Tuning an antibody Fv against a YCII-related protein from Russulaceae

The target is a YCII-related domain-containing protein from Russulaceae, possibly just one domain of it: MATTSTPNTKHTFAVWAPDYTDPEAAQRRLAIRAEHLEGIKRLVGEGFIKYGGPVADPESKILNGSLLVVEAESAAAARAVLEKDPYWANNVWDKENLEVRSIDVGVNVR

The starting Fv, with each chain numbered sequentially, is: VH: EVQLQESGPGLVKPGGSLSLSCAASGFTFSHYYMSWVRQTPERGLEWVAYIYQLGLADYAPSTVKGRFTVSRDNAKNTLYLQMNSLTSEDTAVYYCAATSPFNDTYFDYWGQGTLVTVSS VL: DIQMTQSPASLSASVGDRVTITCRASENIYIFLAWYQQKPGKSPKLLVYNARNLAEGVPSRFSGSGSGTDFSLTISSLQPEDFATYYCQHYDGYGWTFGSGTKLEIK

Here is the predicted structure of the unmutated complex.
Amino acid sequence: MATTSTPNTKHTFAVWAPDYTDPEAAQRRLAIRAEHLEGIKRLVGEGFIKYGGPVADPESKILNGSLLVVEAESAAAARAVLEKDPYWANNVWDKENLEVRSIDVGVNVR
Amino acid sequence: EVQLQESGPGLVKPGGSLSLSCAASGFTFSHYYMSWVRQTPERGLEWVAYIYQLGLADYAPSTVKGRFTVSRDNAKNTLYLQMNSLTSEDTAVYYCAATSPFNDTYFDYWGQGTLVTVSS
Amino acid sequence: DIQMTQSPASLSASVGDRVTITCRASENIYIFLAWYQQKPGKSPKLLVYNARNLAEGVPSRFSGSGSGTDFSLTISSLQPEDFATYYCQHYDGYGWTFGSGTKLEIK
């Protein structure tokens, strides 16, 4: 028997947002970074972003993506918010490979 | 232990130039963003310049007006600041500072500072 | 540019006192404020980031609070090594802005 949920029920999603891998991608990320941070700070303040940070090449530590944990009514709603980000608009985040996956609390260490 | 050590103090007349350096040890220098921050009793702490791992740089508008250049040599673990056309407003203690690329909203490591005096 | 206004400019207190230092941002900065401690002749040291998170190794008597425009740093029981100048700081993506500092002196 499927359970009914109330409208506007929020769920938690993991977001994997790799950058494009062309030689200019890292510079595009740096060029629009300030605008991205303004948006991220607002989304943290509004409760959309619960955790997040940049991802980097392990050898050089040059940033090449983002990992986020977000709260939204659906995966589509979460994606819609992310697609307004300057990193989406300016071809920093790879539009073909951005993933939004539903998650739940598992092991919480620390 | 992490250490950042700025070059020794400098005395320069107005209109002159000075180069500062900062030697880093105890961490992987090439992984970090680096900054220069200066301090006076009257104006407090002021960010001067910021440089990413591969050399792209950003400058505080009031400081930069084409006078200051930050650079880094990752092979020598050294940060540099070239200061030209100095005025008395540039008199300050200059710190080098390091920021993790993963959270670059604050400065993780600071040098001990070096005094730059611009005086007739 | 965002301006950071600290108060008081100086404060005298005794060992064991509870002290609170404030910082006000000229516009909403959400939680994105850091606090530094600077002792005479030394460089600043990070105490708190993102308004309330203690940096590694910072004693639990320090705490940060606030969001939006109004922020506080509290020392619950002042120790002799806590006499220093304290600065707040924000990064807005374009530059770093520091408060003018609060000097905490022994009474």

The site has a helical side, from target Ala26 to Gly45, and a strand and loop side, from Pro54 to Leu63. The light chain lies along the helical side, while the heavy chain covers the strand and loop and reaches across to target Leu30 and Arg33. Nothing here is measured: all structures and effects are predictions. Each mutant is built on the best design so far, the incumbent, and compared with it.

Mutating light-chain Tyr30 to Arg gives a mutant that ranks far worse. The tyrosine lies against target Lys41, Arg42 and Gly45, and with arginine the model cannot place the Fv reliably. Swapping a flat ring for a positive charge beside positive residues probably costs packing and adds repulsion.

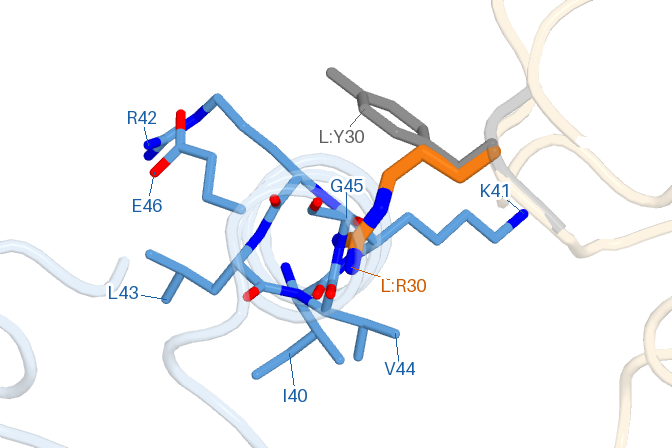
Light-chain Tyr30 to Arg, overlaid on the earlier pose near target Lys41, Arg42 and Gly45, with the old side chain gray, the new one orange and target residues blue. These views use one predicted model apiece and draw its polar contacts as dashes; the text counts only contacts that most of the models share.

With heavy-chain His31 to Gly, predicted affinity falls. The histidine hydrogen-bonds to the backbone of target Glu59 and rests against Lys61. Glycine has no side chain for either job, which may be why the pose becomes uncertain.

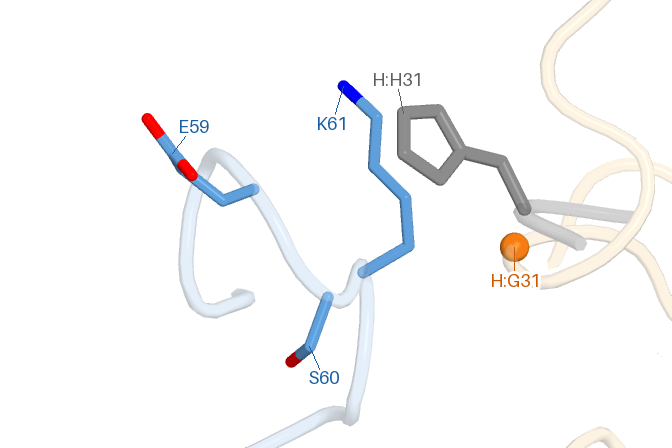
Heavy-chain His31 to Gly beside target Glu59, Ser60 and Lys61.

Light-chain Asp92 to Ser together with light-chain Tyr94 to Phe ranks far worse. Asp92 only grazes target Glu38 and Lys41, while Tyr94 packs against Ala34 and hydrogen-bonds to Glu35. The pair removes a negative charge and a hydroxyl, and no dependable pose remains. Either loss could be responsible.

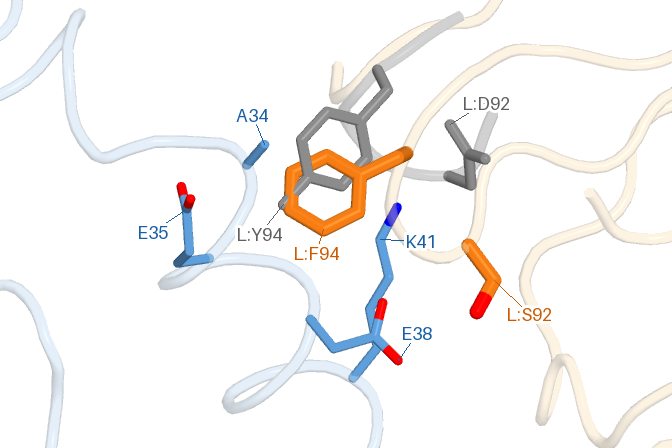
Light-chain Asp92 to Ser and Tyr94 to Phe with target Ala34, Glu35, Glu38 and Lys41.

Change heavy-chain Asp104 to Asn, and the Fv is much less likely to bind, by the model. The aspartate forms a salt bridge with target Arg33. Asparagine has almost the same shape but is neutral, so the loss of a clear pose suggests that the charge itself matters.

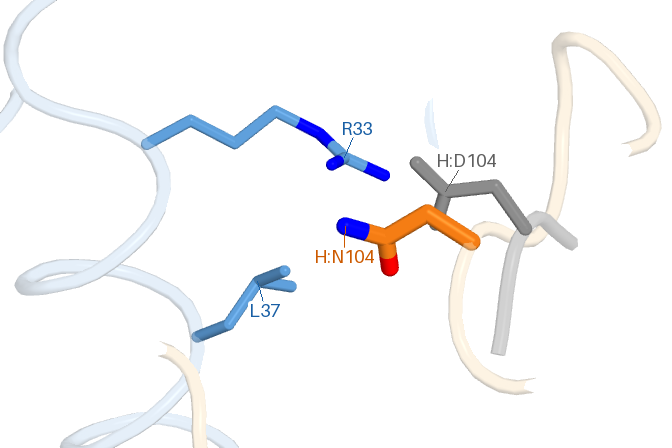
Heavy-chain Asp104 to Asn near target Arg33 and Leu37.

For heavy-chain Tyr33 to Leu, predicted affinity falls sharply. The tyrosine makes only glancing contact with target Leu63, yet the mutant has no settled placement. Direct contacts don't explain this, though the ring might support the neighboring antibody loops.

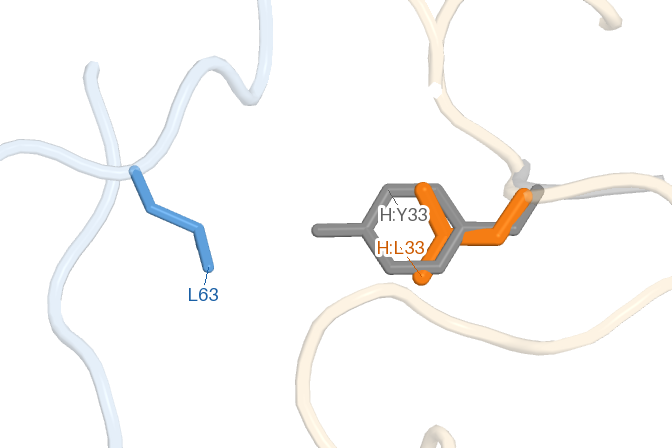
Heavy-chain Tyr33 to Leu next to target Leu63.

Heavy-chain Phe102 to Ser ranks worse. The phenyl ring packs against target Pro54, Ala56 and Lys61, whereas serine just brushes Pro54. Light-chain Tyr94 picks up a hydrogen bond to target Glu38, but that apparently cannot repay the lost nonpolar contact.

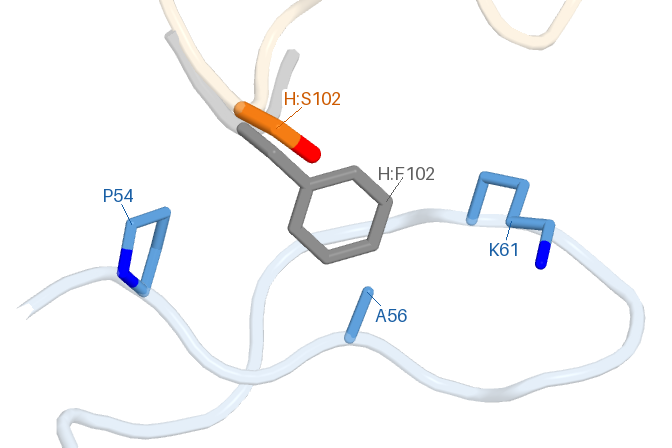
Heavy-chain Phe102 to Ser among target Pro54, Ala56 and Lys61.

Combining heavy-chain Phe102 to Trp with light-chain Phe32 to Met sends predicted affinity steeply down. Phe102 loses its established fit against target Pro54, Ala56 and Lys61, as does Phe32 against Lys41 and Val44, since the whole arrangement is now in doubt. Tryptophan may be too bulky or methionine too flexible; this mutant cannot say which.

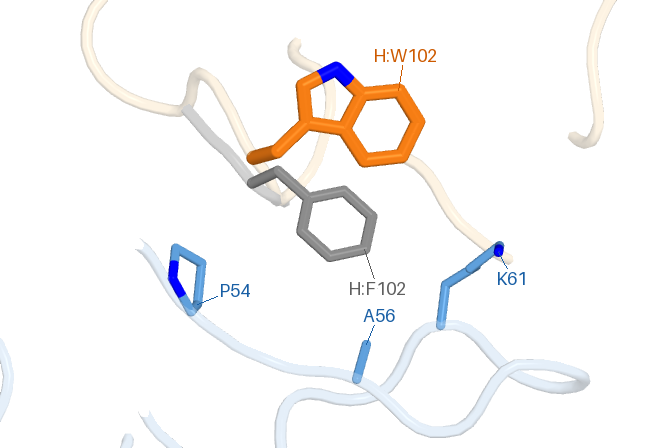
Heavy-chain Phe102 to Trp, superimposed on the earlier pose by target Pro54, Ala56 and Lys61.

Light-chain Tyr91 to Asn leaves the ranking about level, so the incumbent stays. Tyrosine both stacks against and hydrogen-bonds to target Arg33, and asparagine does neither. The backbone hydrogen bond from this position to target Lys41 survives. The ring seems to be dispensable despite its contacts.

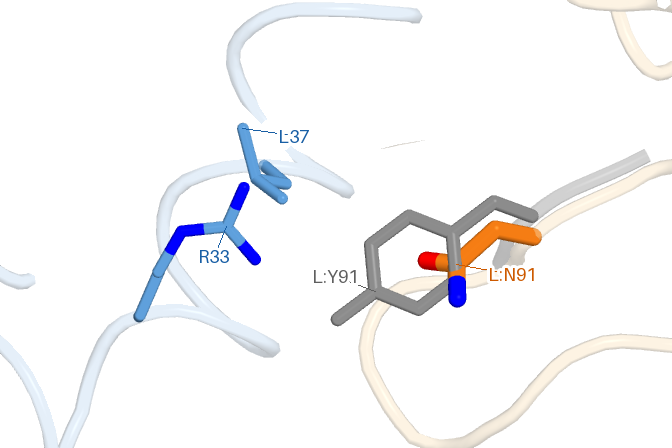
Light-chain Tyr91 to Asn facing target Arg33 and Leu37.

A mutant carrying light-chain Tyr30 to Trp and light-chain Phe32 to Arg ranks far worse. The original rings flank target Lys41, with Tyr30 also reaching Arg42 and Gly45, and Phe32 reaching Val44. Their replacements yield no trustworthy pose. Another arginine near Lys41 is a plausible culprit, but so is the larger ring.

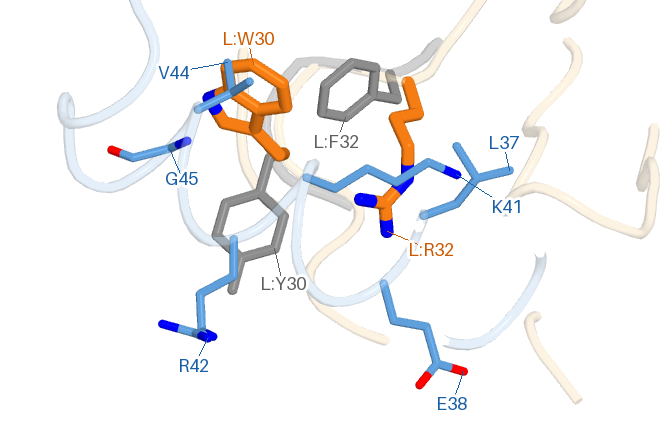
Light-chain Tyr30 to Trp and Phe32 to Arg, laid over the earlier pose at target Lys41, Arg42, Val44 and Gly45.

Heavy-chain His31 to Gln plus light-chain Tyr94 to Leu makes binding less likely, by the model. Histidine's contacts with target Glu59 and Lys61 and tyrosine's with Ala34 and Glu35 give way to an uncertain complex. Glutamine can hydrogen-bond but lacks the ring, and leucine lacks both ring and hydroxyl. Their effects cannot be separated.

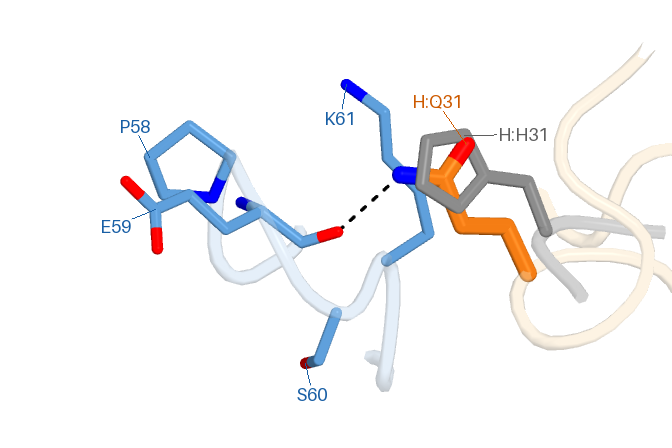
Heavy-chain His31 to Gln along target Pro58 to Lys61.

When heavy-chain Pro101 goes to Met, predicted affinity falls a long way. The proline only skims target Pro54, Lys61 and Leu63, but without it the model finds no convincing placement. Proline restricts the backbone, so it may shape the loop that presents heavy-chain Phe102 and Asp104.

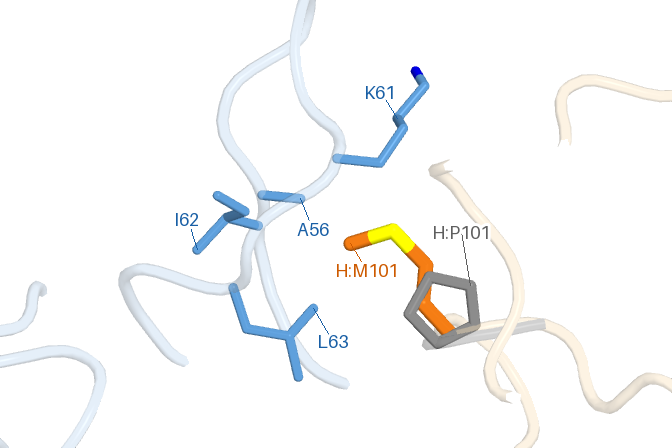
Heavy-chain Pro101 to Met, overlaid on the earlier pose near target Ala56, Lys61, Ile62 and Leu63.

Heavy-chain Phe102 to Tyr ranks better and becomes the incumbent. The new ring packs against the same target residues, Pro54, Ala56 and Lys61. No hydrogen bond appears for the added hydroxyl, so the contacts leave the gain unexplained. Set beside serine, it suggests that this patch suits a six-membered aromatic ring and accepts a polar tip.

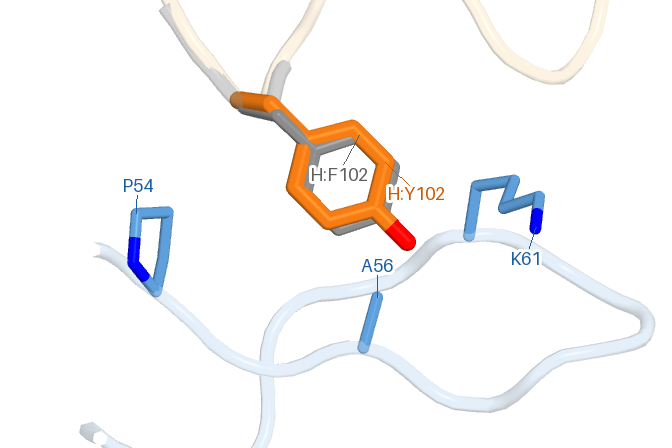
Heavy-chain Phe102 to Tyr against target Pro54, Ala56 and Lys61.

On that background, light-chain His90 to Gln ranks far worse. The histidine has only marginal contact with target Lys41, which hardly accounts for the pose becoming unreliable. It may help hold its own loop in shape.

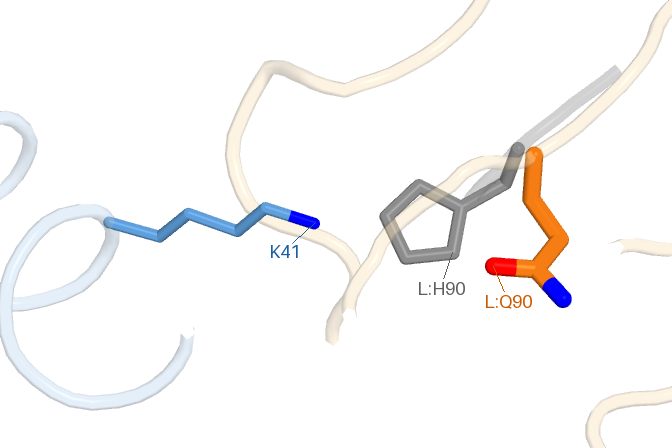
Light-chain His90 to Gln, superimposed on the earlier pose beside target Lys41.

Heavy-chain Pro101 to Leu leaves the Fv far less likely to bind, by the model. As with methionine, slight contacts with target Pro54, Lys61 and Leu63 are replaced by an unresolved pose. Being hydrophobic is apparently not enough; proline's rigidity or compactness may be what counts.

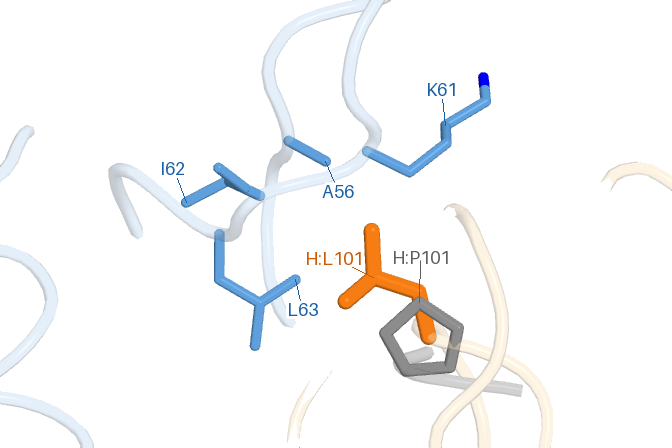
Heavy-chain Pro101 to Leu, laid over the earlier pose by target Ala56, Lys61, Ile62 and Leu63.

Pairing heavy-chain Pro101 to Lys with light-chain Gly93 to Arg brings a large fall in predicted affinity. Pro101 sits near target Lys61 and Gly93 grazes Ala34 and Leu37, and with long cationic side chains in both places the model cannot settle on a complex. Losing the proline could suffice, so little is learned about Gly93.

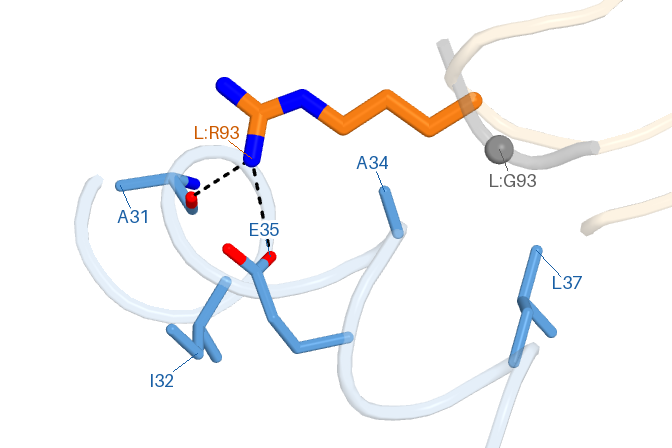
Light-chain Gly93 to Arg near target Ala34, Glu35 and Leu37.

Heavy-chain Tyr33 to Trp with light-chain Tyr91 to Val ranks worse. Tryptophan packs against target Leu30, Arg33 and Leu63, where tyrosine merely brushed the leucines, and heavy-chain Gln53 gains a hydrogen bond to the backbone of target Ser60. Valine keeps the backbone bond to target Lys41 but gives up the hydrogen bond to Arg33 and the packing on Arg33 and Leu37. Neither mutation is isolated, but added contacts clearly don't guarantee a better rank.

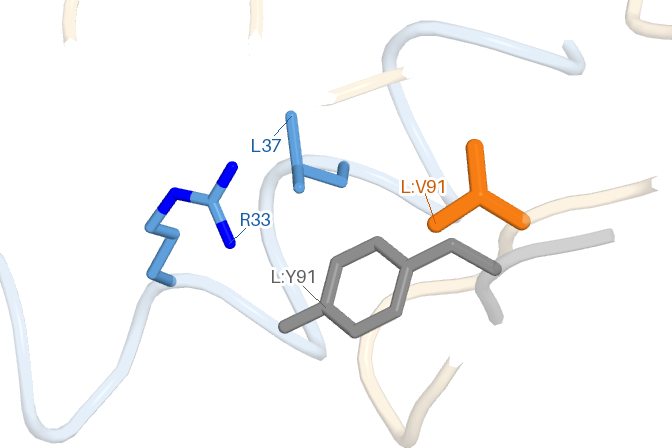
Light-chain Tyr91 to Val opposite target Arg33 and Leu37.

With light-chain Tyr91 to Asp, predicted affinity rises, and this mutant takes over as incumbent. Aspartate trades the ring's contacts with target Arg33 and Leu37 for a salt bridge to Arg33, keeping the backbone bond to Lys41. Asparagine here only broke even, albeit before heavy-chain Tyr102 arrived, so the charge is the likely source of the gain.

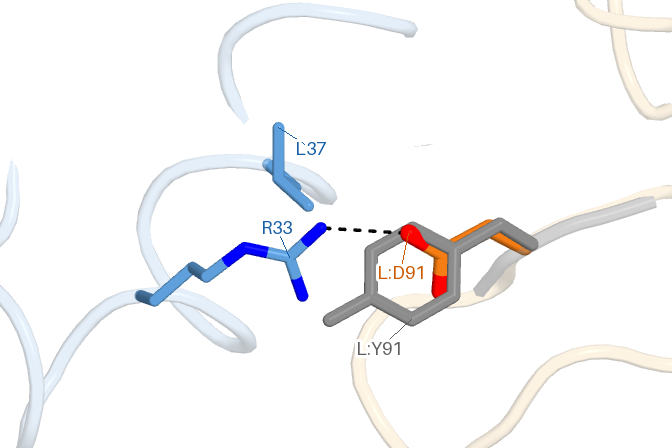
Light-chain Tyr91 to Asp alongside target Arg33 and Leu37.

Heavy-chain Tyr52 to Leu together with heavy-chain Leu54 to Val ranks better, and both mutations are kept. Leu52 still packs against target Leu30, and Val54 against Ile62. Meanwhile heavy-chain Leu56 shifts from target Leu30 to Ala26, and light-chain Trp96 comes to rest against target Arg33. Smaller aliphatic side chains may let the Fv seat more snugly, though the credit belongs to the pair.

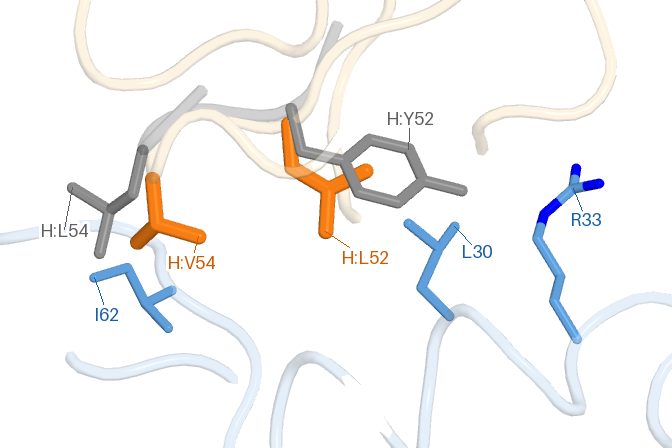
Heavy-chain Tyr52 to Leu and Leu54 to Val with target Leu30, Arg33 and Ile62.

That mutant is the best overall, ranking far better than the start with a confidently predicted interface. It carries heavy-chain Tyr52 to Leu, Leu54 to Val and Phe102 to Tyr, plus light-chain Tyr91 to Asp: VH: EVQLQESGPGLVKPGGSLSLSCAASGFTFSHYYMSWVRQTPERGLEWVAYILQVGLADYAPSTVKGRFTVSRDNAKNTLYLQMNSLTSEDTAVYYCAATSPYNDTYFDYWGQGTLVTVSS VL: DIQMTQSPASLSASVGDRVTITCRASENIYIFLAWYQQKPGKSPKLLVYNARNLAEGVPSRFSGSGSGTDFSLTISSLQPEDFATYYCQHDDGYGWTFGSGTKLEIK

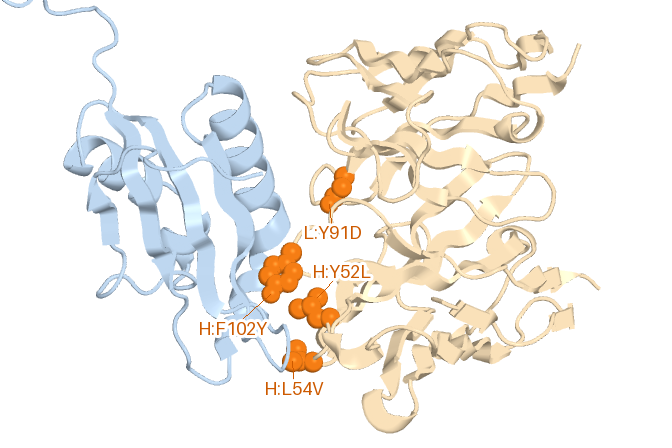
The final complex, with the target pale blue, the Fv pale orange and the side chains that differ from the start as orange spheres.

So what does this target want? The predictions favor negative charge around its Arg33, supplied by heavy-chain Asp104 and light-chain Asp91, with light-chain Trp96 packed alongside. They favor aromatic rings on either side of the site: light-chain Tyr30 and Phe32 around target Lys41, light-chain Tyr94 on target Ala34, and heavy-chain Tyr102 over target Pro54, Ala56 and Lys61. Modest aliphatic residues at heavy-chain 52 and 54 suit target Leu30 and Ile62, while heavy-chain His31 and Gln53 hydrogen-bond to the backbone of the target's loop.

The predictions argue against neutralizing heavy-chain Asp104, stripping the rings from heavy-chain 31 or 102, and bringing arginine near target Lys41 and Arg42. They also favor leaving heavy-chain Pro101, heavy-chain Tyr33 and light-chain His90 alone. All start with only slight target contact, yet every mutant that replaces one ranks worse.